A phenylalanine on one of the target's helices sat in the middle of the binding site, with a hydrophobic loop and a histidine to one side and a more polar stretch of strands to the other. The target was tRNA (guanine37-N1)-methyltransferase from Actinomycetes, possibly a single domain of it.

Target sequence: MSTPPRPSTPQPPASTPRPAHVRPARPEDAAAIAAVAAATFGDASPASLPPEVIQAHIDEHLNERVVAAWIADPARIVLVGGIAPDEVLGYAMLETAATPEAPVVEHLGETPAGHLSKVYVLAESRGTGLAEALVRDGVARLEALGFRHVWLGTNAQNVRANAFYERLGFEKIGARTFVVGGTRVEDDWVRLLSLG

The starting design was an 87-residue minibinder: MKKLKTLYIDAEDIEDLIEQLKEKLDENGVEVEDIEYERMLGFNKSFLVIKFKNGEKEYVIFDNQKAEIEFEVGGFLFKANIKSQSQ

Here is the predicted structure of the unmutated complex.
Amino acid sequence: MSTPPRPSTPQPPASTPRPAHVRPARPEDAAAIAAVAAATFGDASPASLPPEVIQAHIDEHLNERVVAAWIADPARIVLVGGIAPDEVLGYAMLETAATPEAPVVEHLGETPAGHLSKVYVLAESRGTGLAEALVRDGVARLEALGFRHVWLGTNAQNVRANAFYERLGFEKIGARTFVVGGTRVEDDWVRLLSLG
Amino acid sequence: MKKLKTLYIDAEDIEDLIEQLKEKLDENGVEVEDIEYERMLGFNKSFLVIKFKNGEKEYVIFDNQKAEIEFEVGGFLFKANIKSQSQ
């Protein structure tokens, strides 16, 4: 009993090759990571926020010194990735000691969970698999440290990010709502990946 | 090097934060015309636009996933707890 072969259809064009290299950040990566952080923050900033305010925030909070402190923090895992081994087209940060959001506590009680706090990829590198590679490497590193759960938050209106994390197995377990003008507005999802 | 006077806010939500911020600035001689709130879509951040009666503006960007936030406005350091951001 065999199924006859389907008629040939044209193969779709091959997808862009995935970036080959994801690794822990080194101190010498701080400037490159700060540049990615600055670019991605600028891209996300609305027109209502003046350029000088955006730049001041970058200068104060997304500079090389701040990033070096992230890399040096033993409770943080900072990852970088790109196409070439020394290339930094994106970064991720995971935290081993973050205080979990209320939905995580409600779901897991006192069971420890790692936090995926940052995933940022340069606009030109989106859709290449780099963000996925960063997240999967980070999750594997948390698993190697004994974590069985990883949580994160997403803006509920960010359709692309939510679809991305759903595909990677981060299930919605709750929400954080914002109240503006007395009206309850559901604005963020809390998502959890459970290993095994 | 500059040490700013610290002011404290315990707020139920963003609207309450805005009202208390206006009140505490006024009590300390800083007149505010209006404060607007916006969220950044691609980041877990929000910002306030503080319009002073003299026509000047200040902007505060903060993490909207944390109940406890700190920011500088009008020459003061604010330490605020926002209950609605702890859910």

That phenylalanine, target Phe41, met binder Met40, Phe43 and Lys45, in and around a loop joining two strands. All structures here were modelled, so every effect on binding is a prediction rather than a measurement. Each round made substitutions in the running best binder and was compared with it.

## Round 1: Ile14Arg, Leu41Gln and Ile61Ser

Together, Ile14Arg, Leu41Gln and Ile61Ser were predicted to impair binding severely. Binder Ile14 had grazed target Val179, binder Leu41 had rested on target Asn155, Gln157 and Asn158, and binder Ile61 on target His57. The variant could not be placed reliably. Lost hydrophobic packing is a plausible cause, but no substitution was isolated.

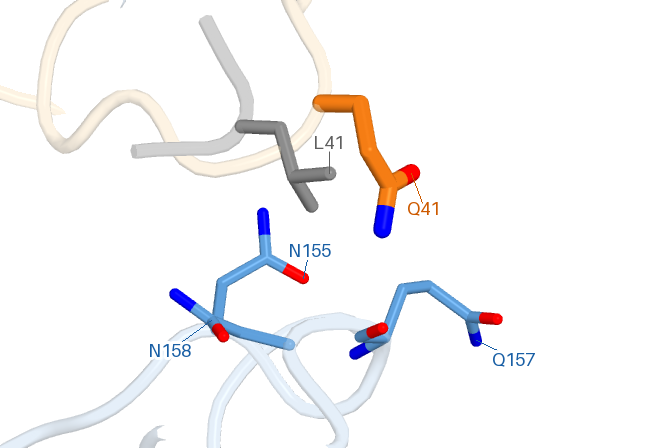
Leu41Gln is laid onto the earlier pose, with the old side chain gray, the new one orange, and target Asn155, Gln157 and Asn158 blue. These views use one predicted model apiece and draw its polar contacts as dashes; some don't hold up in repeat predictions, and the text doesn't count them.

## Round 2: Ser84Asn

Ser84Asn scored about level with the running best and was not kept. Neither side chain at this loop position held a lasting target contact. Hydrogen bonds came and went elsewhere without a net effect.

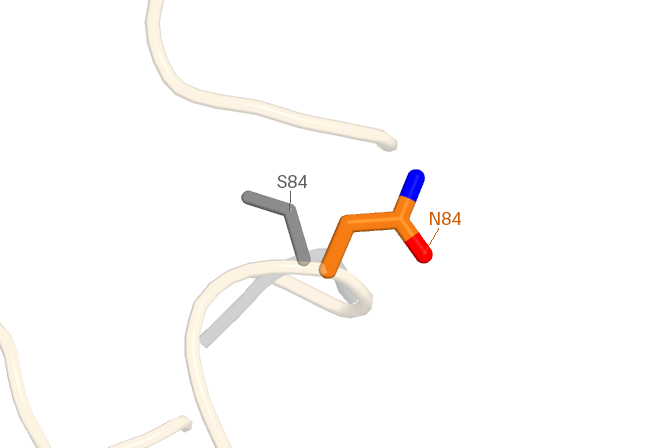
Ser84Asn is shown with the old binder laid onto the new pose and no target residue close enough to draw.

## Round 3: Leu41His

Predicted binding was essentially unchanged by Leu41His, so leucine stayed. The histidine only brushed target Ala44, Asn155, Gln157 and Glu186, while binder Met40 gained contact with target Leu49. Leucine's closer fit against this polar patch therefore seemed dispensable.

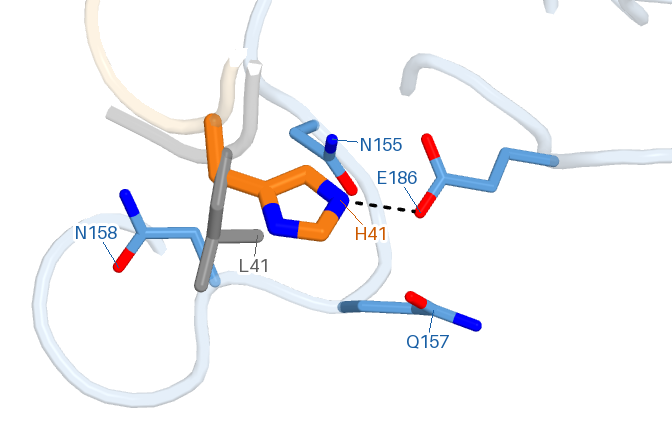
Leu41His appears beside target Asn155, Gln157, Asn158 and Glu186.

## Round 4: Glu15Asn, Met40Tyr and Gly42Tyr

The combination of Glu15Asn, Met40Tyr and Gly42Tyr scored far below the running best. Binder Glu15 had hydrogen-bonded to the backbone of target Gly182, binder Met40 had lain against target Phe41 and Ser45, and binder Gly42 had skimmed the surface. No dependable complex emerged, perhaps because the new rings crowded the loop.

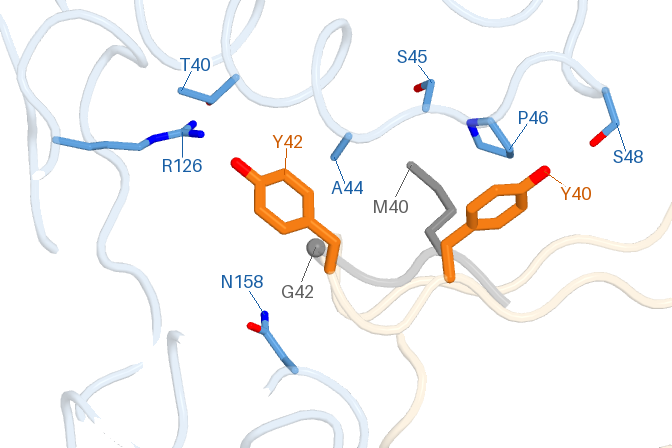
Gly42Tyr and Met40Tyr are laid onto the earlier pose near target Ala44, Ser45, Pro46 and Asn158.

## Round 5: Ile61Thr

Ile61Thr was predicted to destabilize the complex greatly. On the binder's fourth strand, Ile61 had packed against target His57; with threonine, the binder's placement became uncertain. Threonine keeps the branched shape but is smaller and polar, suggesting a need for nonpolar bulk here.

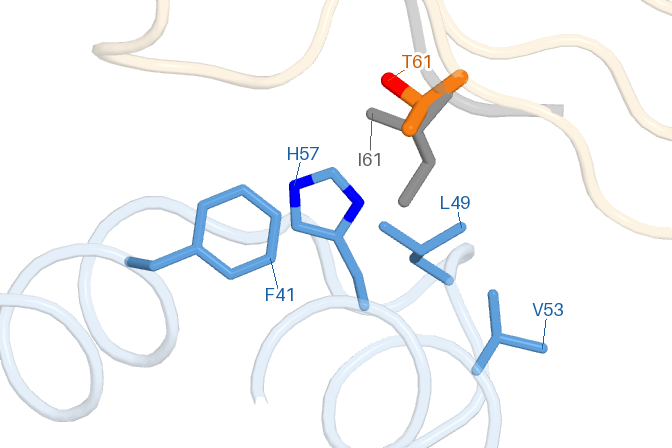
Ile61Thr is laid onto the earlier pose among target Phe41, Leu49, Val53 and His57.

## Round 6: Phe47Ile

Phe47Ile made little difference to predicted binding and was not adopted. From the binder's third strand, isoleucine covered target Pro46 and Leu49 as phenylalanine had. This hydrophobic loop apparently did not require an aromatic partner.

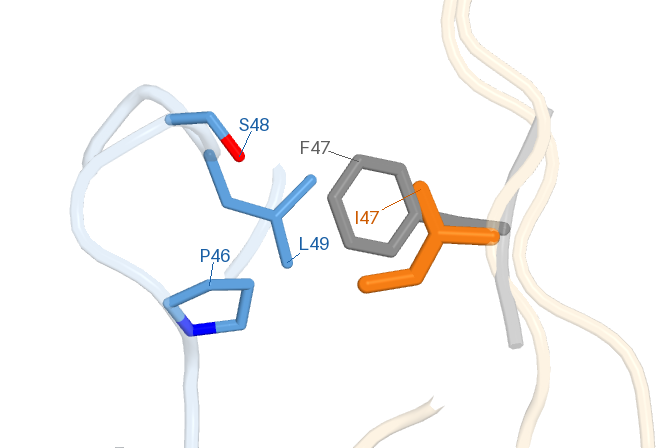
Phe47Ile faces target Pro46, Ser48 and Leu49.

## Round 7: Tyr37Lys, Phe47Leu and Ile61Val

With Tyr37Lys, Phe47Leu and Ile61Val, the design scored far below the running best. Binder Tyr37 had leaned on target Val180, while the other two residues had met target Pro46, Leu49 and His57. Each substitution reduced nonpolar bulk, which may explain why no reliable arrangement was found, though their shares could not be separated.

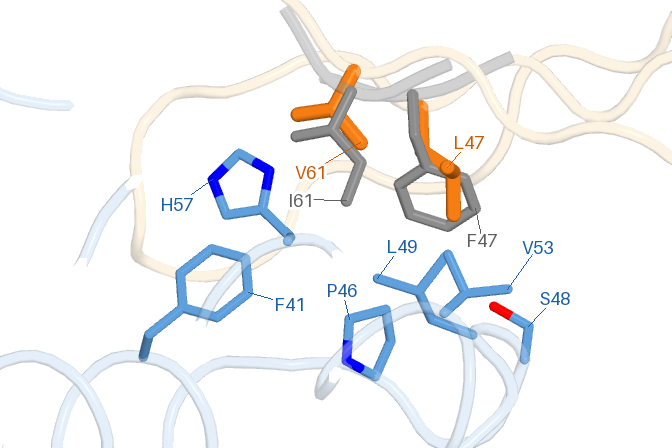
Ile61Val and Phe47Leu are laid onto the earlier pose beside target Pro46, Leu49, Val53 and His57.

## Round 8: Leu41Phe, Phe43Trp and Lys45Ile

Leu41Phe, Phe43Trp and Lys45Ile were jointly predicted to impair binding. Of leucine's partners, the new phenylalanine kept only target Asn158. Tryptophan traded target Ala44 for Leu62, and isoleucine scarcely reached target Phe41 and His57, where lysine had packed. Binder Arg39 also lost its hydrogen bond to the target Asp187 backbone. Added hydrophobicity seemed to bring a looser fit.

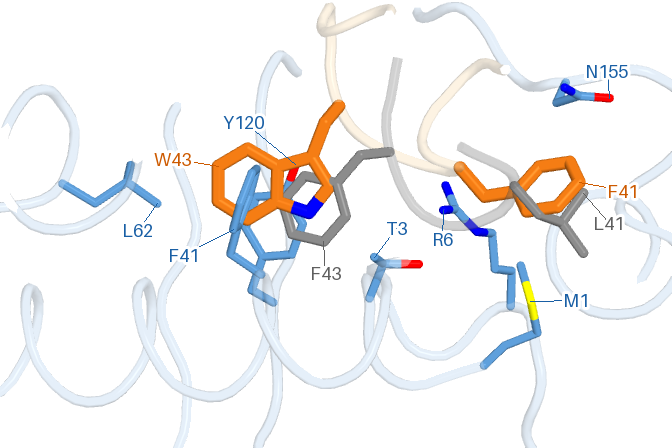
Phe43Trp and Leu41Phe are shown with target residues including Phe41, Leu62, Tyr120 and Asn155.

## Round 9: Arg39Tyr

Arg39Tyr was predicted to destabilize the complex severely. On the binder's second strand, arginine had packed against target Phe178, hydrogen-bonded to the target Asp187 backbone and formed a salt bridge with target Asp188. The variant had no trustworthy pose, plausibly because tyrosine cannot supply that charge pairing.

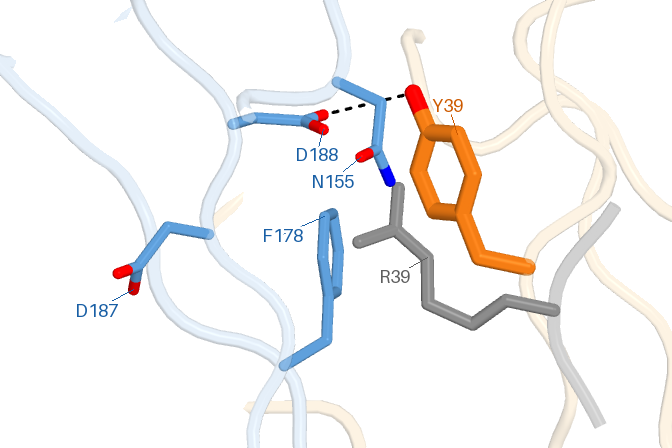
Arg39Tyr appears with target Asn155, Phe178, Asp187 and Asp188.

## Round 10: Met40Val

Met40Val scored far below the running best. Methionine had reached target Phe41 and Ser45, whereas valine met only target Ala44, and neighbouring binder Arg39 lost its hydrogen bond to target Asp187. The branched side chain was probably too short to reach the target's ring.

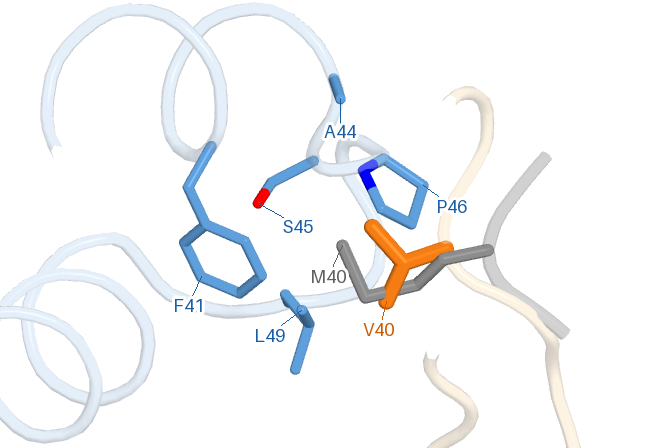
Met40Val is shown against target Phe41, Ala44, Ser45, Pro46 and Leu49.

## Round 11: Gly42Lys

Gly42Lys was predicted to impair binding sharply. Glycine had lightly touched target Ala44, Tyr120 and Asn158, and the lysine variant could not be positioned with confidence. Its length or positive charge may have suited this spot poorly.

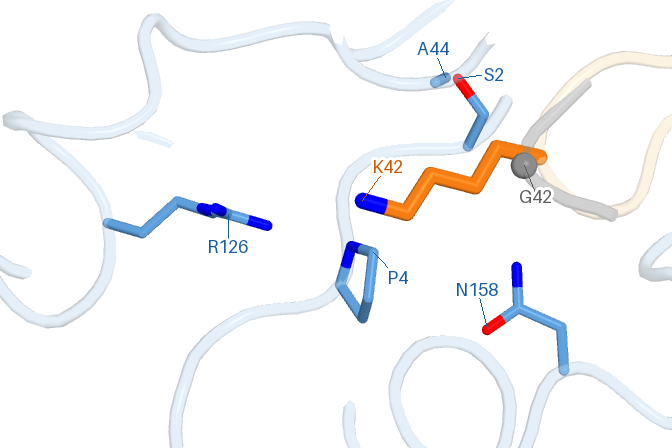
Gly42Lys appears near target residues including Ala44, Arg126 and Asn158.

## Round 12: Phe47Met

Phe47Met scored far below the running best, still the starting design. No credible pose replaced the one in which phenylalanine covered target Pro46 and Leu49. Since isoleucine had been tolerated, methionine's shape or flexibility was a likelier cause than the missing ring.

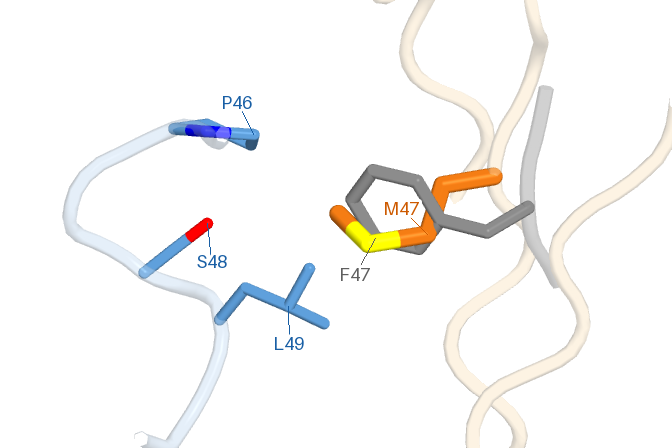
Phe47Met is drawn beside target Pro46, Ser48 and Leu49.

## Round 13: Gln87Val

Gln87Val was predicted to improve binding and was carried forward. The binder's terminal glutamine had only brushed target Glu101, Ala102, Pro103, Ala175 and Arg176. Valine settled against target Thr177, suggesting that a compact nonpolar side chain gave the tail a definite seat on that strand.

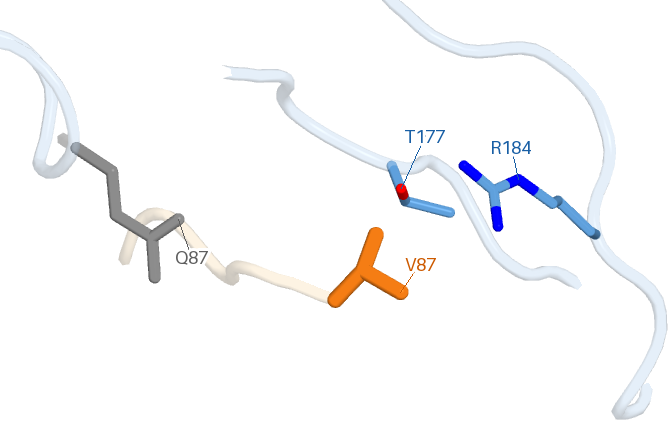
Gln87Val is shown near target Thr177 and Arg184, with the old binder laid onto the new pose.

## Round 14: Phe47Leu

Phe47Leu scored far below the new running best. Leucine held target Leu49 but lost target Pro46. Farther away, binder Lys45, Asn64 and Val87 came off target Phe41, Phe178 and Thr177, respectively. The contrast with its isomer isoleucine, tested before Gln87Val, suggested that exact shape mattered.

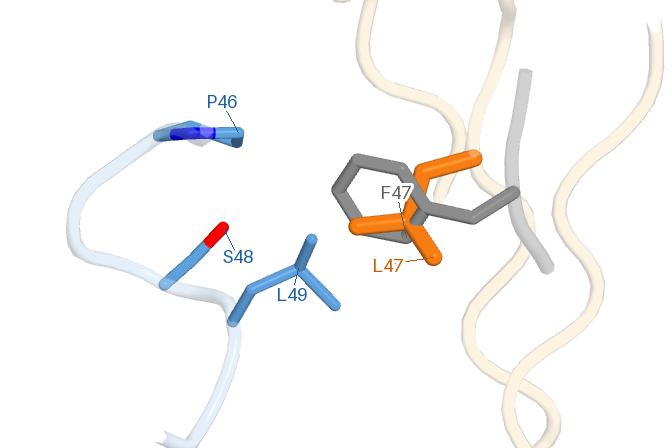
Phe47Leu sits opposite target Pro46, Ser48 and Leu49.

## Round 15: Phe47Met

Retried in the binder carrying Val87, Phe47Met was predicted to destabilize the complex greatly. Replacing the ring on target Pro46 and Leu49 again left the pose unresolved, so the altered tail apparently could not compensate.

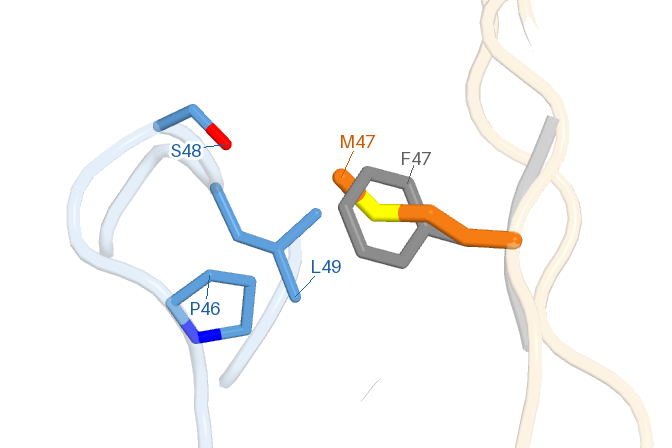
Phe47Met is shown with target Pro46, Ser48 and Leu49.

## Round 16: Phe43Pro

Phe43Pro scored above the running best and was kept. Proline retained target Phe41 and Ala44 but gave up target Thr40 and Tyr120. The backbone of binder Met40 gained a hydrogen bond to target Asn155, while binder Glu38 lost its bond to target Ser48 and binder Lys45 left target Phe41. Proline may have stiffened the loop in a useful shape; the contacts alone did not explain the gain.

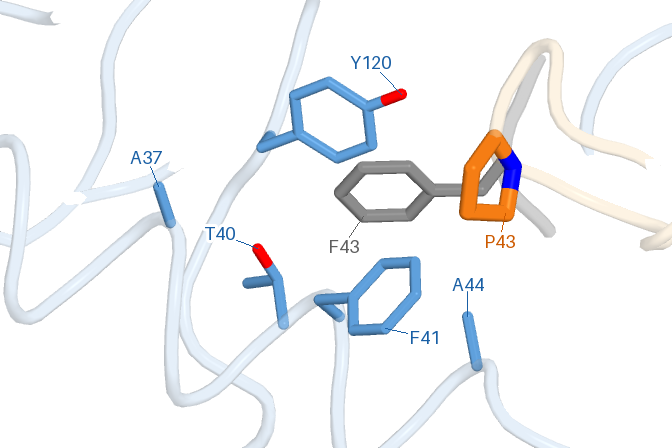
Phe43Pro appears among target Ala37, Thr40, Phe41, Ala44 and Tyr120.

## Round 17: Met40Leu, Lys45Arg and Phe47Pro

Met40Leu, Lys45Arg and Phe47Pro together were predicted to impair binding severely. The replaced residues had covered target Phe41, Ser45, Pro46, Leu49 and His57, and the variant found no convincing placement. Proline lacks the backbone hydrogen used in strand pairing and may have disturbed the binder's sheet, but its effect was not isolated.

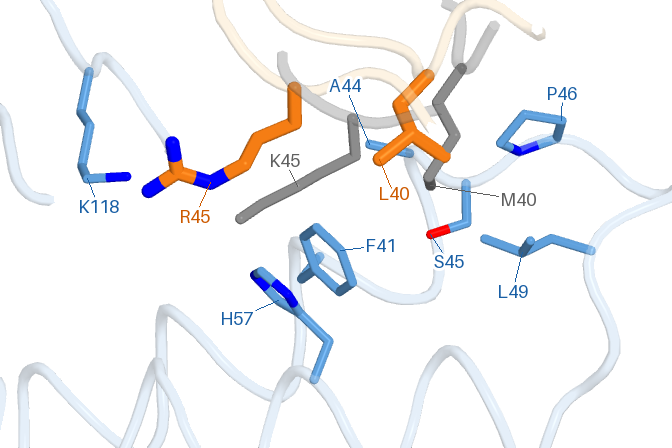
Met40Leu and Lys45Arg are drawn with target residues including Phe41, Ser45, His57 and Lys118.

## Round 18: Gly42Asp, Lys45Tyr and Ser86Ala

Gly42Asp, Lys45Tyr and Ser86Ala were together predicted to stabilize the complex, and all were kept. Aspartate hydrogen-bonded to target Tyr120, which glycine had only grazed. Tyrosine spanned target Phe41 and His57, where lysine had met just the histidine, and alanine packed against target Arg176 and Phe178, where serine had lacked a steady partner. The pose shifted, moving binder Pro43 from target Phe41 and Ala44 to Gly153 and Thr154. Polar pairing, aromatic packing and the seated tail could each have contributed.

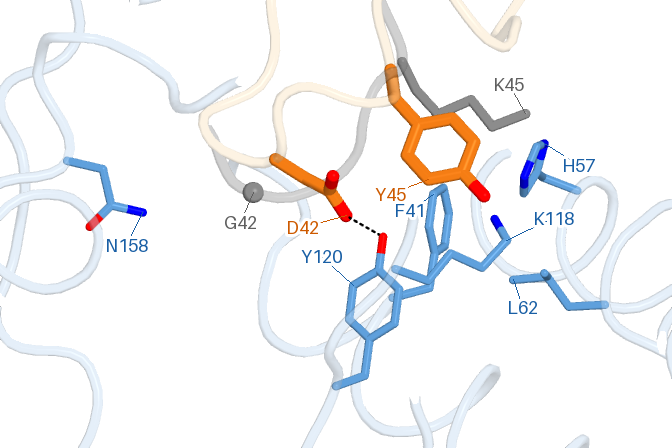
Lys45Tyr and Gly42Asp are shown with target residues including Phe41, His57, Lys118 and Tyr120.

## What the predictions favor

The best design came from round 18 and scored far above the start, carrying Gly42Asp, Phe43Pro, Lys45Tyr, Ser86Ala and Gln87Val.

Final sequence: MKKLKTLYIDAEDIEDLIEQLKEKLDENGVEVEDIEYERMLDPNYSFLVIKFKNGEKEYVIFDNQKAEIEFEVGGFLFKANIKSQAV

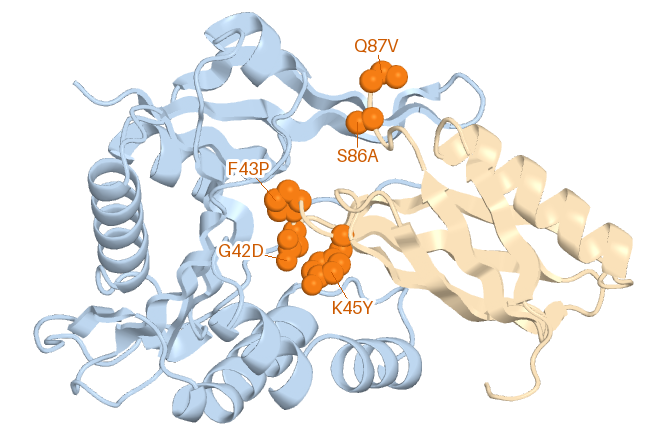
The final complex has the target in pale blue, the binder in pale orange, and side chains that differ from the start as orange spheres.

The predictions favor a closely fitted hydrophobic face over target Phe41, Pro46, Leu49, Val53 and His57. On the binder, that meant a long methionine at 40, phenylalanine or isoleucine at 47 and isoleucine at 61, joined by tyrosines at 45 and 59, the latter never varied.

Toward the target's strands, they favor binder Arg39 paired with target Asp188, binder Tyr37 over target Phe178 and Val180, and small nonpolar residues at binder positions 86 and 87. In the binder's loop, they favor proline at 43 and hydrogen-bond partners for target Tyr120, supplied by Asp42 and the unchanged Asn44; position 41 accepted leucine or histidine. Binder Pro43 and Val87 were supported individually, but Asp42, Tyr45 and Ala86 only as a set.

The predictions argue against replacing the binder's arginine at 39 with tyrosine, shortening 40 to valine, placing lysine at 42, using leucine or methionine at 47, or making 61 small and polar. On this target's hydrophobic patch, even conservative substitutions could carry a large predicted cost.